Mutations at a lipocalin-like surface: nanobody positions and their computed effects

A single lysine is the most distinctive residue of this binding site: it is the only one there, and it sits on a β-strand beside a mostly uncharged surface. The target is a lipocalin-like domain-containing protein from Pseudomonadota, and the chain shown may be one domain of it.

Target sequence: MVSSPWVGRWQGPEGTYLEITGGPGTYSVTVQNLDGPRSFNAKAGTDTLVFERDGVLETIHAGSGPETGMKWLADKRDCLIVKTGEGYCRD

The binder is a nanobody of 116 residues, numbered sequentially along the chain rather than by an antibody scheme.

Starting design: EVQLVESGGGLVQAGGSLRLSCAASGSISDFLAVGWYRQAPGKQRVVVASIFNDDDITYSNSVKGRFTISRDNAKNTVYLQMNSLKPEDTAVYYCWLIDLSGRIYWGQGTQVTVSS

Modelled complex:
Amino acid sequence: MVSSPWVGRWQGPEGTYLEITGGPGTYSVTVQNLDGPRSFNAKAGTDTLVFERDGVLETIHAGSGPETGMKWLADKRDCLIVKTGEGYCRD
Amino acid sequence: EVQLVESGGGLVQAGGSLRLSCAASGSISDFLAVGWYRQAPGKQRVVVASIFNDDDITYSNSVKGRFTISRDNAKNTVYLQMNSLKPEDTAVYYCWLIDLSGRIYWGQGTQVTVSS
Repeated sequence: MVSSPWVGRWQGPEGTYLEITGGPGTYSVTVQNLDGPRSFNAKAGTDTLVFERDGVLETIHAGSGPETGMKWLADKRDCLIVKTGEGYCRD
Repeated sequence: EVQLVESGGGLVQAGGSLRLSCAASGSISDFLAVGWYRQAPGKQRVVVASIFNDDDITYSNSVKGRFTISRDNAKNTVYLQMNSLKPEDTAVYYCWLIDLSGRIYWGQGTQVTVSS
């Protein structure tokens, strides 16, 4: 179980962020974007968090800024990625 | 690779009930979560019910109180009991599994049609 190092805030472009609290096993994931902050209950796998947003199963995995597909994060190396176009980094 | 086969769909009148089954080719207790989603014609698929490996169960608001998800780990089978069916429940229903790495597996689906 490796999601404990992910606890804290991860920064996206233009004031967006992903904040992870709780654990182990079950985490609260807060996503701040255009619709304001929204919180979800997430369950941890071995190297992922899974939550449901708007009827869609979302997964979070670690990766590099280029893997986000977002030019604003291209120089970052320590990121969490929900999907292409939605990533949050710490470096 | 896990294979999933749904069954139990059909045509039913509004107010009726159906029970869907999903047989998995592997042990469902090894997965992070199992569940059901549905897709109506021309619409996005949406999750309707989930069971996580800690036995936490969630439902979409549109089915709460009417649908019940359950599983039998010994038979590697997931069930969806659908009561008080409405025409808006008409869709192809798919079962799904999520493994511990976040990979999602889907079945081929079973059609549920609710007539008014």

Structures and rankings alike come from prediction; nothing here has been measured in a laboratory.

The lysine is K43 of the target. Around it lie A44, T48, V50, L57 and T59 on strands, and G45, T46 and D47 in a loop. In the starting model, binder residues D54 and D56 (both CDR2) form salt bridges with K43, and F52 lies against the same side chain. L32 (CDR1) covers target A44 and V50. From CDR3, W96 reaches L57, I98 reaches V50 and L57, and L100 pairs with T46 through backbone hydrogen bonds. Framework residues V46 and V47 rest near target G55. Each round below tests its mutations on the incumbent, the best-ranked design so far.

Round 1. The mutation is F to W at position 52, in CDR2, and it ranks better than the starting design, so it becomes the incumbent. F52 rests on target K43 alone; W52 keeps that contact and adds V50. Elsewhere I98 lets go of L57, and L100 gives up some of its contact with T46 while keeping the backbone pairing. A likely reason for the gain is size: the larger aromatic side chain spans both the lysine and the neighboring apolar valine.

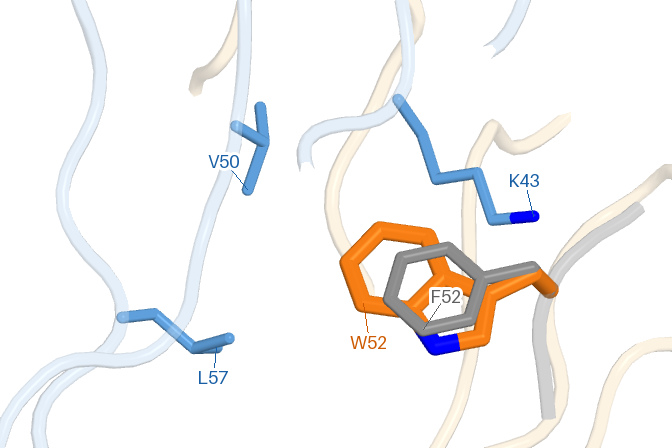
F52W in close-up with target residues K43, V50 and L57; the old side chain is gray, the new one orange and the target's residues blue. Throughout, dashed lines are the polar contacts of just the one model drawn; a bond that most other predictions lack is treated as absent in the text.

Round 2. D to N at position 56, also in CDR2, is expected to hurt, and the incumbent stays. D56 holds target K43 by a salt bridge and by direct packing; N56 has no lasting contact with the target. L32 also loses A44 and V50. New hydrogen bonds from S50 to E52 and from N53 to K43, and renewed contact between I98 and L57, do not make up the difference. The simplest inference is charge: asparagine is neutral and cannot form a salt bridge with the lysine.

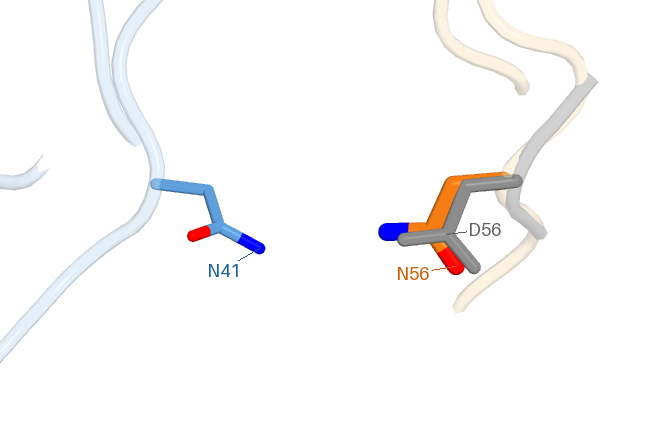
D56N in close-up with target residue N41, the old binder laid onto the new pose.

Round 3. G to H at position 102, in CDR3, ranks far worse, and the incumbent is kept. G102 only grazes target T48 and T59. With H102 the prediction no longer settles on a trustworthy complex, so there are no new contacts to interpret. Size may be the problem, since glycine has no side chain and histidine brings a whole ring to a spot close to the target.

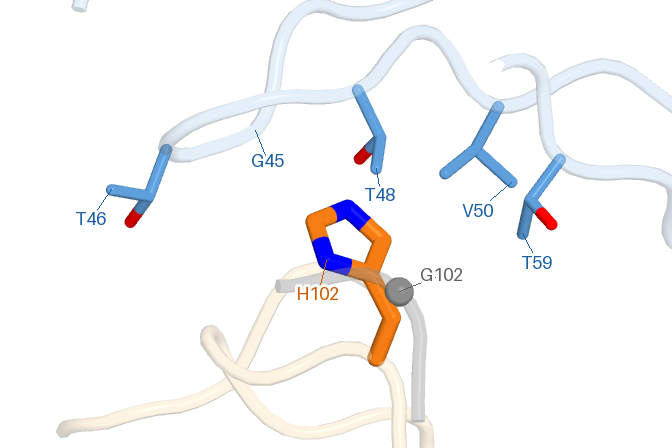
G102H in close-up with target residues G45, T46, T48, V50 and T59.

Round 4. I to V at position 98, in CDR3, leaves the computed ranking essentially level, and the incumbent remains in place. I98 sits against target V50, and so does V98. S50 gains a hydrogen bond to E52 and D54 gains packing against K43, with no visible benefit to the ranking. Valine is slightly smaller than isoleucine but just as apolar, which probably explains why so little changes.

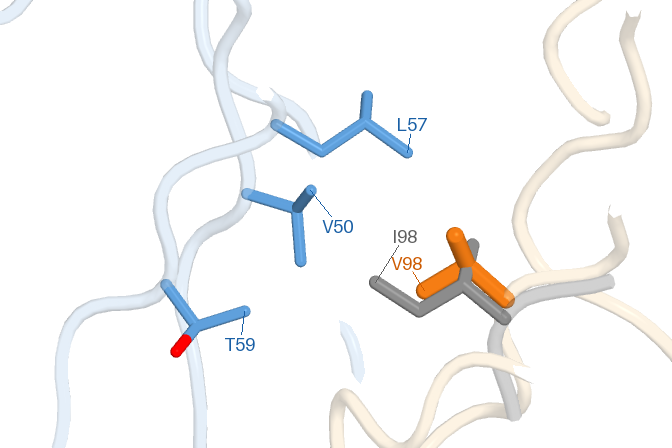
I98V in close-up with target residues V50, L57 and T59.

Round 5. I to L at the same position, 98, also comes out about equal to the incumbent, which is not replaced. L98 keeps the contact with target V50, and W52 now touches L57 as well. Leucine and isoleucine have the same size and the same apolar character, so a near tie is what simple chemistry would suggest.

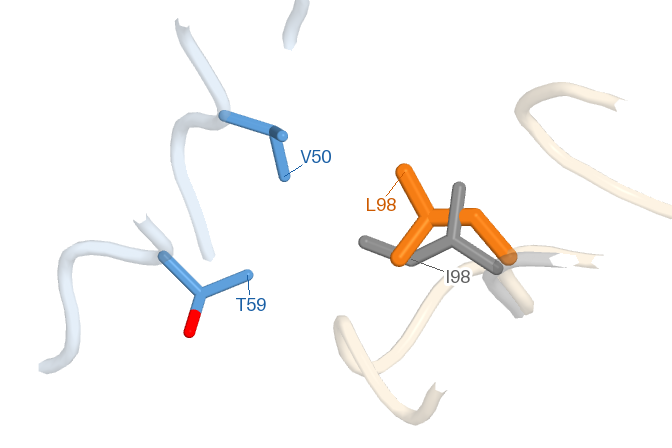
I98L in close-up with target residues V50 and T59.

Round 6. L to M at position 32, in CDR1, sends computed binding down by a large margin, and the incumbent stands. L32 covers target A44 and V50, while M32 spreads over K43, A44, G45 and V50. I98 also regains L57, and the only listed loss is the packing of D56 against K43. On contacts alone this would not look like a poor exchange, so they do not explain the size of the drop.

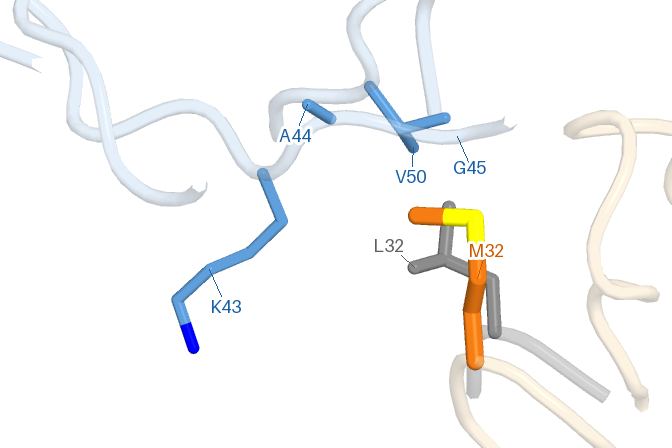
L32M in close-up with target residues K43, A44, G45 and V50.

Round 7. Two CDR3 mutations come together, L to H at position 100 and G to S at position 102, and the pair is inferior by the score; the incumbent is retained. H100 keeps the backbone pairing with target T46. S102 gains a hydrogen bond to T48 and packs against T48 and T59, where G102 made only slight contact. L32 loses A44. The added contacts at 102 do not rescue the design, and the round cannot say which mutation does the harm.

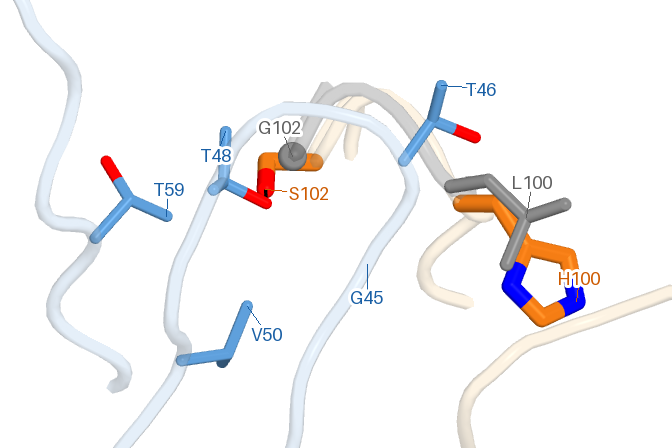
L100H and G102S in close-up with target residues G45, T46, T48, V50 and T59.

Round 8. D to G at position 54, in CDR2, ranks worse, and the incumbent carries on. D54 forms a salt bridge with target K43; G54 has no side chain and no stable contact there. D56 stops packing against K43, and L32 loses V50. N53 picks up a hydrogen bond to K43 and I98 returns to L57. As an inference, the missing negative charge beside the lysine costs more than these gains return.

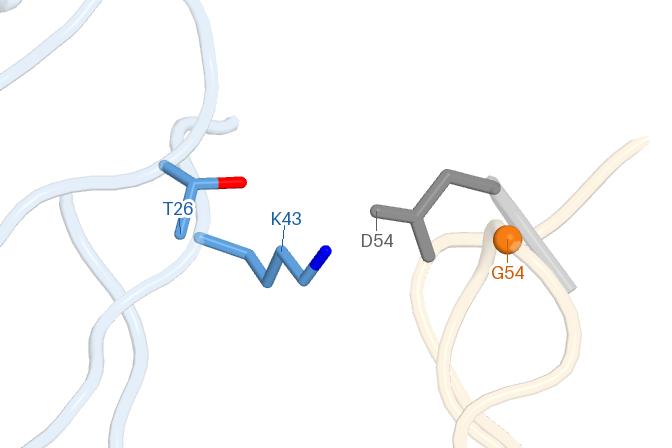
D54G in close-up with target residues T26 and K43.

Round 9. S to P at position 101, in CDR3, is expected to hurt badly, and the incumbent is unchanged. S101 makes only glancing contact with target D47, T48 and H61. P101 forms a hydrogen bond to T48 through its backbone, while I98 gains L57 and I104 gains T59. Against that, D56 loses its packing on K43. This list of contacts does not account for so large a fall.

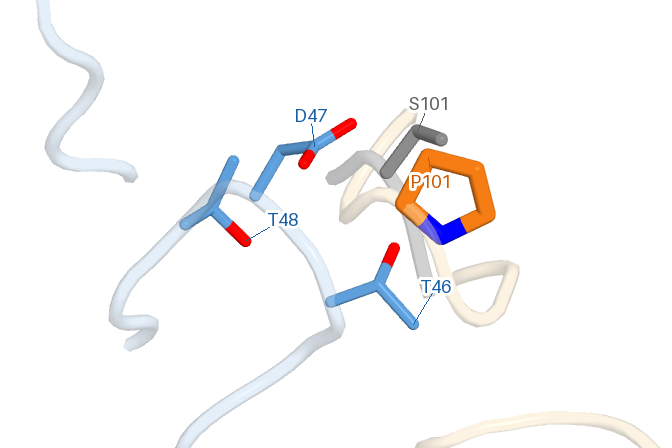
S101P in close-up with target residues T46, D47 and T48.

Round 10. S to Y at position 101 is superior by the score and becomes the incumbent, adding to W52. Where S101 has only loose contact with the target, Y101 lies against T46, and its backbone forms a hydrogen bond to H61. The plausible reason is size: tyrosine's large aromatic side chain can cover loop surface that serine is too small to reach.

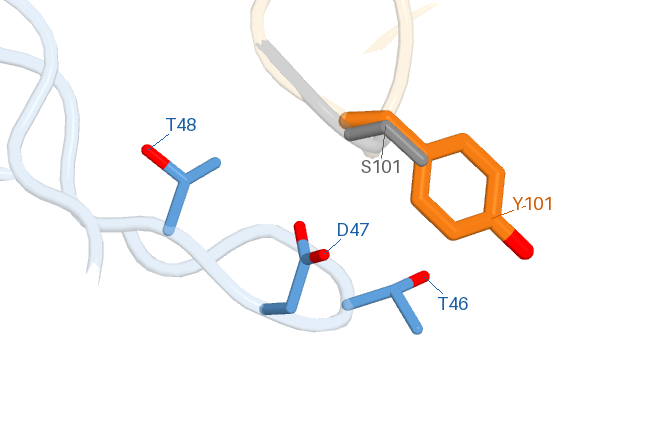
S101Y in close-up with target residues T46, D47 and T48.

Round 11. G to Y at position 102, next door, ranks far worse, and the incumbent with Y101 stays. G102 lies close to target T48 and T59 without firm contact. Y102 leaves the model without a reliable placement of the binder, so its own contacts cannot be read. As with histidine here, the bulk of a ring is the likeliest objection.

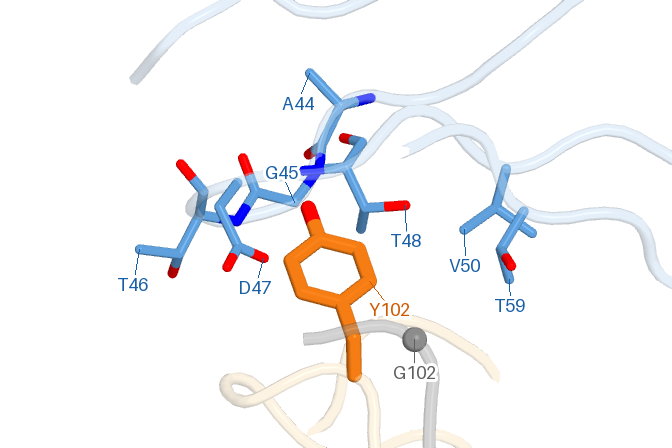
G102Y in close-up with target residues A44, G45, T46, D47, T48, V50 and T59, the variant laid onto the earlier design's pose.

Round 12. I to M at position 104, in CDR3, makes almost no difference to the ranking, and the incumbent is kept. I104 packs against target L57, and M104 does the same. Both side chains are apolar and of moderate size, so either probably suits this leucine.

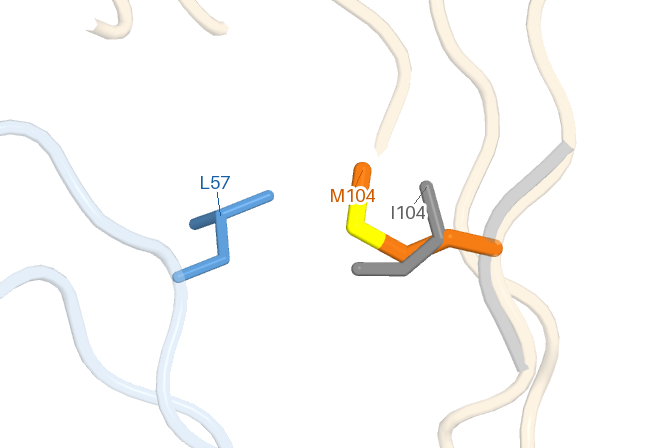
I104M in close-up with target residue L57.

Round 13. I to D at position 98 makes computed binding go down sharply, and the incumbent holds. I98 sits against target V50, but with D98 no dependable complex is predicted. The likely cause is polarity: a charged carboxylate is a poor partner for an apolar valine.

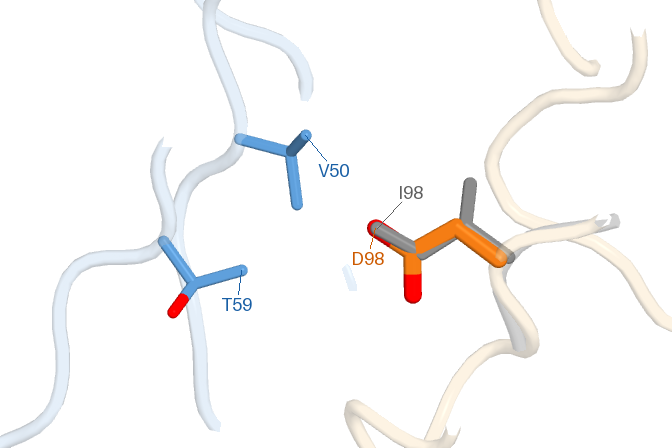
I98D in close-up with target residues V50 and T59, the variant laid onto the earlier design's pose.

Round 14. L to F at position 32 is far inferior by the score, and the incumbent is not displaced. L32 covers target A44 and V50; F32 yields no pose that can be relied on. Phenylalanine is apolar like leucine, so lost hydrophobic character is not the obvious culprit. Its different size and shape may be, though there are no contacts to confirm it.

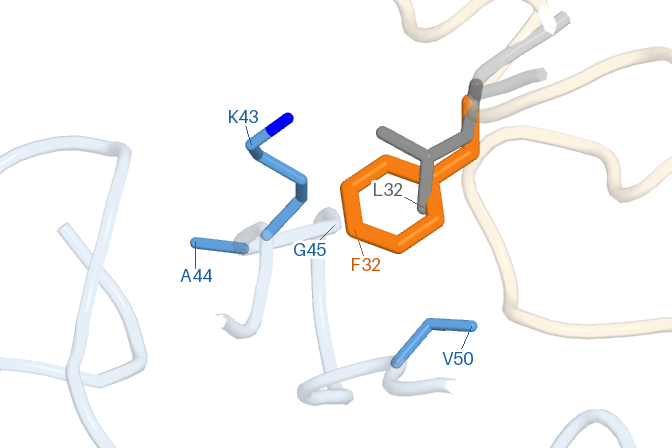
L32F in close-up with target residues K43, A44, G45 and V50.

Round 15. Two mutations arrive together, A to G at position 33 in CDR1 and L to M at position 100 in CDR3, and the pair ranks better and is carried forward as the incumbent. Position 33 has no lasting contact with the target before or after. M100 keeps the backbone pairing with target T46 and adds packing against G45. That new contact may contribute, but the gain belongs to the pair, since neither mutation is tested alone.

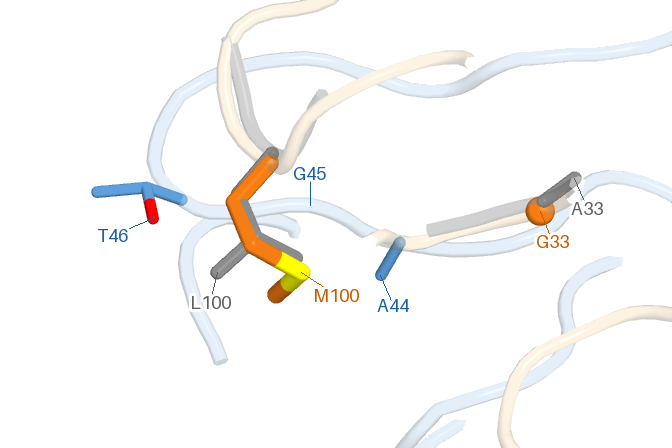
L100M and A33G in close-up with target residues A44, G45 and T46.

Round 16. I to F at position 98 is expected to hurt, and the incumbent remains. I98 touches target V50 only, while F98 reaches V50, L57 and T59. At the same time I104 loses L57. A reasonable inference is that the larger ring takes up space its neighbor was using, so wider contact at 98 brings no net benefit.

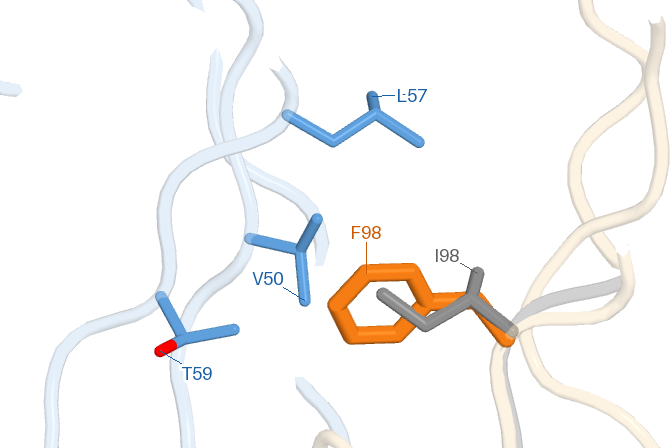
I98F in close-up with target residues V50, L57 and T59.

Round 17. M to Q at position 100 is combined with G to S at position 102, and the pair ranks worse, leaving the incumbent as it was. Q100 keeps the backbone pairing with target T46 but loses G45. S102 again gains a hydrogen bond to T48 and packs against T48 and T59. Meanwhile L32 and D54 lose packing on K43, and the backbone bond from Y101 to H61 disappears. These losses fit the decline, but the blame cannot be divided between the two mutations.

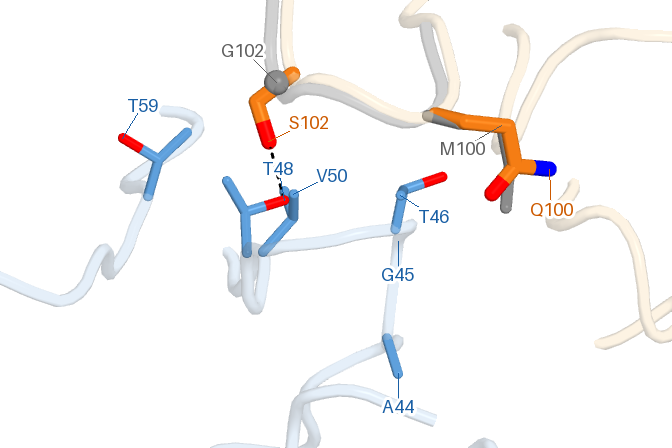
M100Q and G102S in close-up with target residues A44, G45, T46, T48, V50 and T59.

Round 18. L to W at position 32 sends computed binding far down, and the incumbent is retained. L32 now covers target K43, A44, G45 and V50. W32 touches all of these plus T48 and L49, and its side chain forms a hydrogen bond to the backbone of A44. D54 loses packing on K43, and Y101 loses its backbone bond to H61. Tryptophan's bulk may disturb these neighbors, though its own contacts are richer than leucine's.

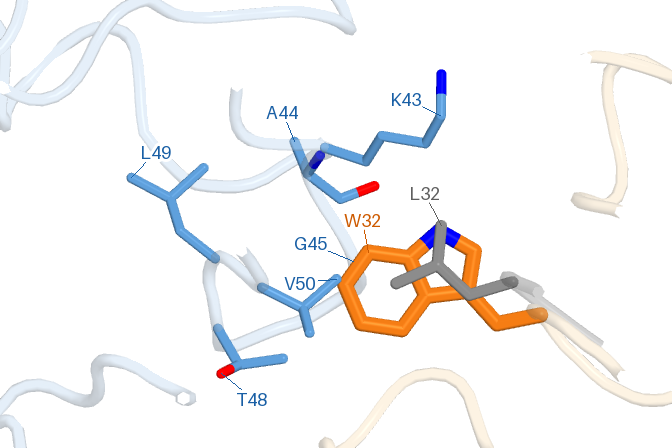
L32W in close-up with target residues K43, A44, G45, T48, L49 and V50.

Round 19. S to N at position 50 in CDR2 and I to F at position 104 in CDR3 are tried together, and the pair is inferior by the score; the incumbent stays. N50 has only marginal contact with target E52 and L57, little more than S50 had with E52. F104 still packs against L57. L32 and D54 both lose contact with K43, which fits the lower rank, but the round does not show which mutation is responsible.

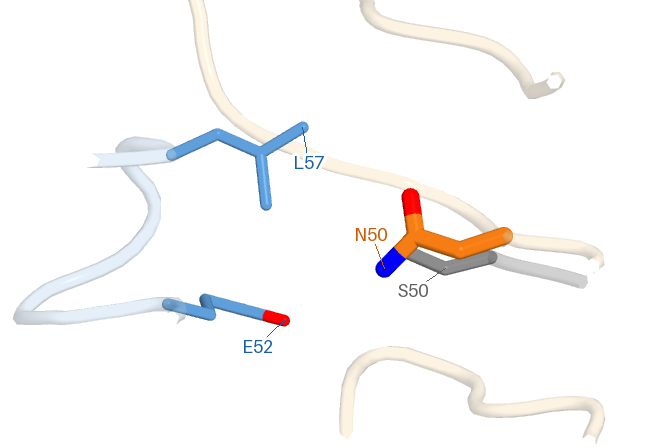
S50N in close-up with target residues E52 and L57.

The best design overall is therefore the one from round 15, carrying F52W, S101Y, A33G and L100M. It ranks far better than the starting design, and its interface is predicted with confidence.

Final design: EVQLVESGGGLVQAGGSLRLSCAASGSISDFLGVGWYRQAPGKQRVVVASIWNDDDITYSNSVKGRFTISRDNAKNTVYLQMNSLKPEDTAVYYCWLIDMYGRIYWGQGTQVTVSS

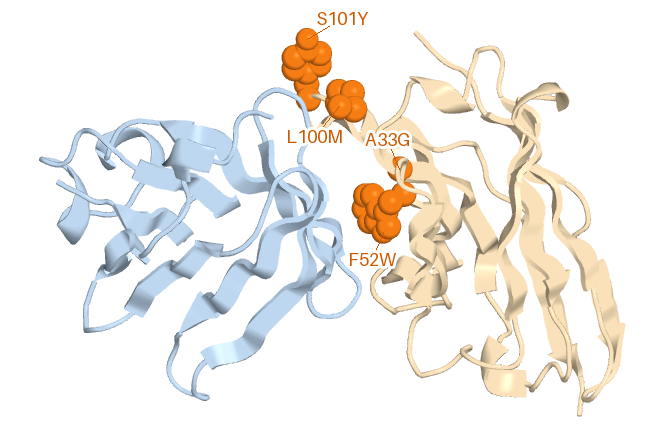
The whole final complex, with the target pale blue, the binder pale orange and the side chains that differ from the start shown as orange spheres.

What this target wants from a binder, as far as the predictions go, is negative charge around K43 and well-sized apolar groups beside it. Positions 54 and 56 favor aspartate: removing either acid ranks worse, even with the other still in place. Position 52 favors tryptophan over phenylalanine, in keeping with its reach across K43, V50 and, in the final model, L57.

Position 98 faces V50 and accepts isoleucine, valine or leucine about equally. Phenylalanine is predicted to be worse there and aspartate much worse. Position 32 is stricter. Only leucine holds its rank, while methionine, phenylalanine and tryptophan all fall far behind, so extra contact at this position is no guide to success.

In CDR3, position 101 favors tyrosine over serine and disfavors proline. Position 102 is best left as glycine: histidine and tyrosine rank far worse, and serine appears only in losing pairs, so its own effect is uncertain. Position 100 keeps its backbone pairing with T46 in every variant tried. Methionine is the favored side chain there, though it shares its credit with A33G, and the histidine and glutamine results are clouded by G102S. Position 104 takes isoleucine or methionine against L57; phenylalanine is doubtful, having been tried only alongside S50N. V46, V47 and W96 also contribute contacts, but no mutation tests them.

The predictions thus favor keeping both acids on the lysine, matching apolar side chains to the space available, and avoiding bulk at 102 and charge at 98.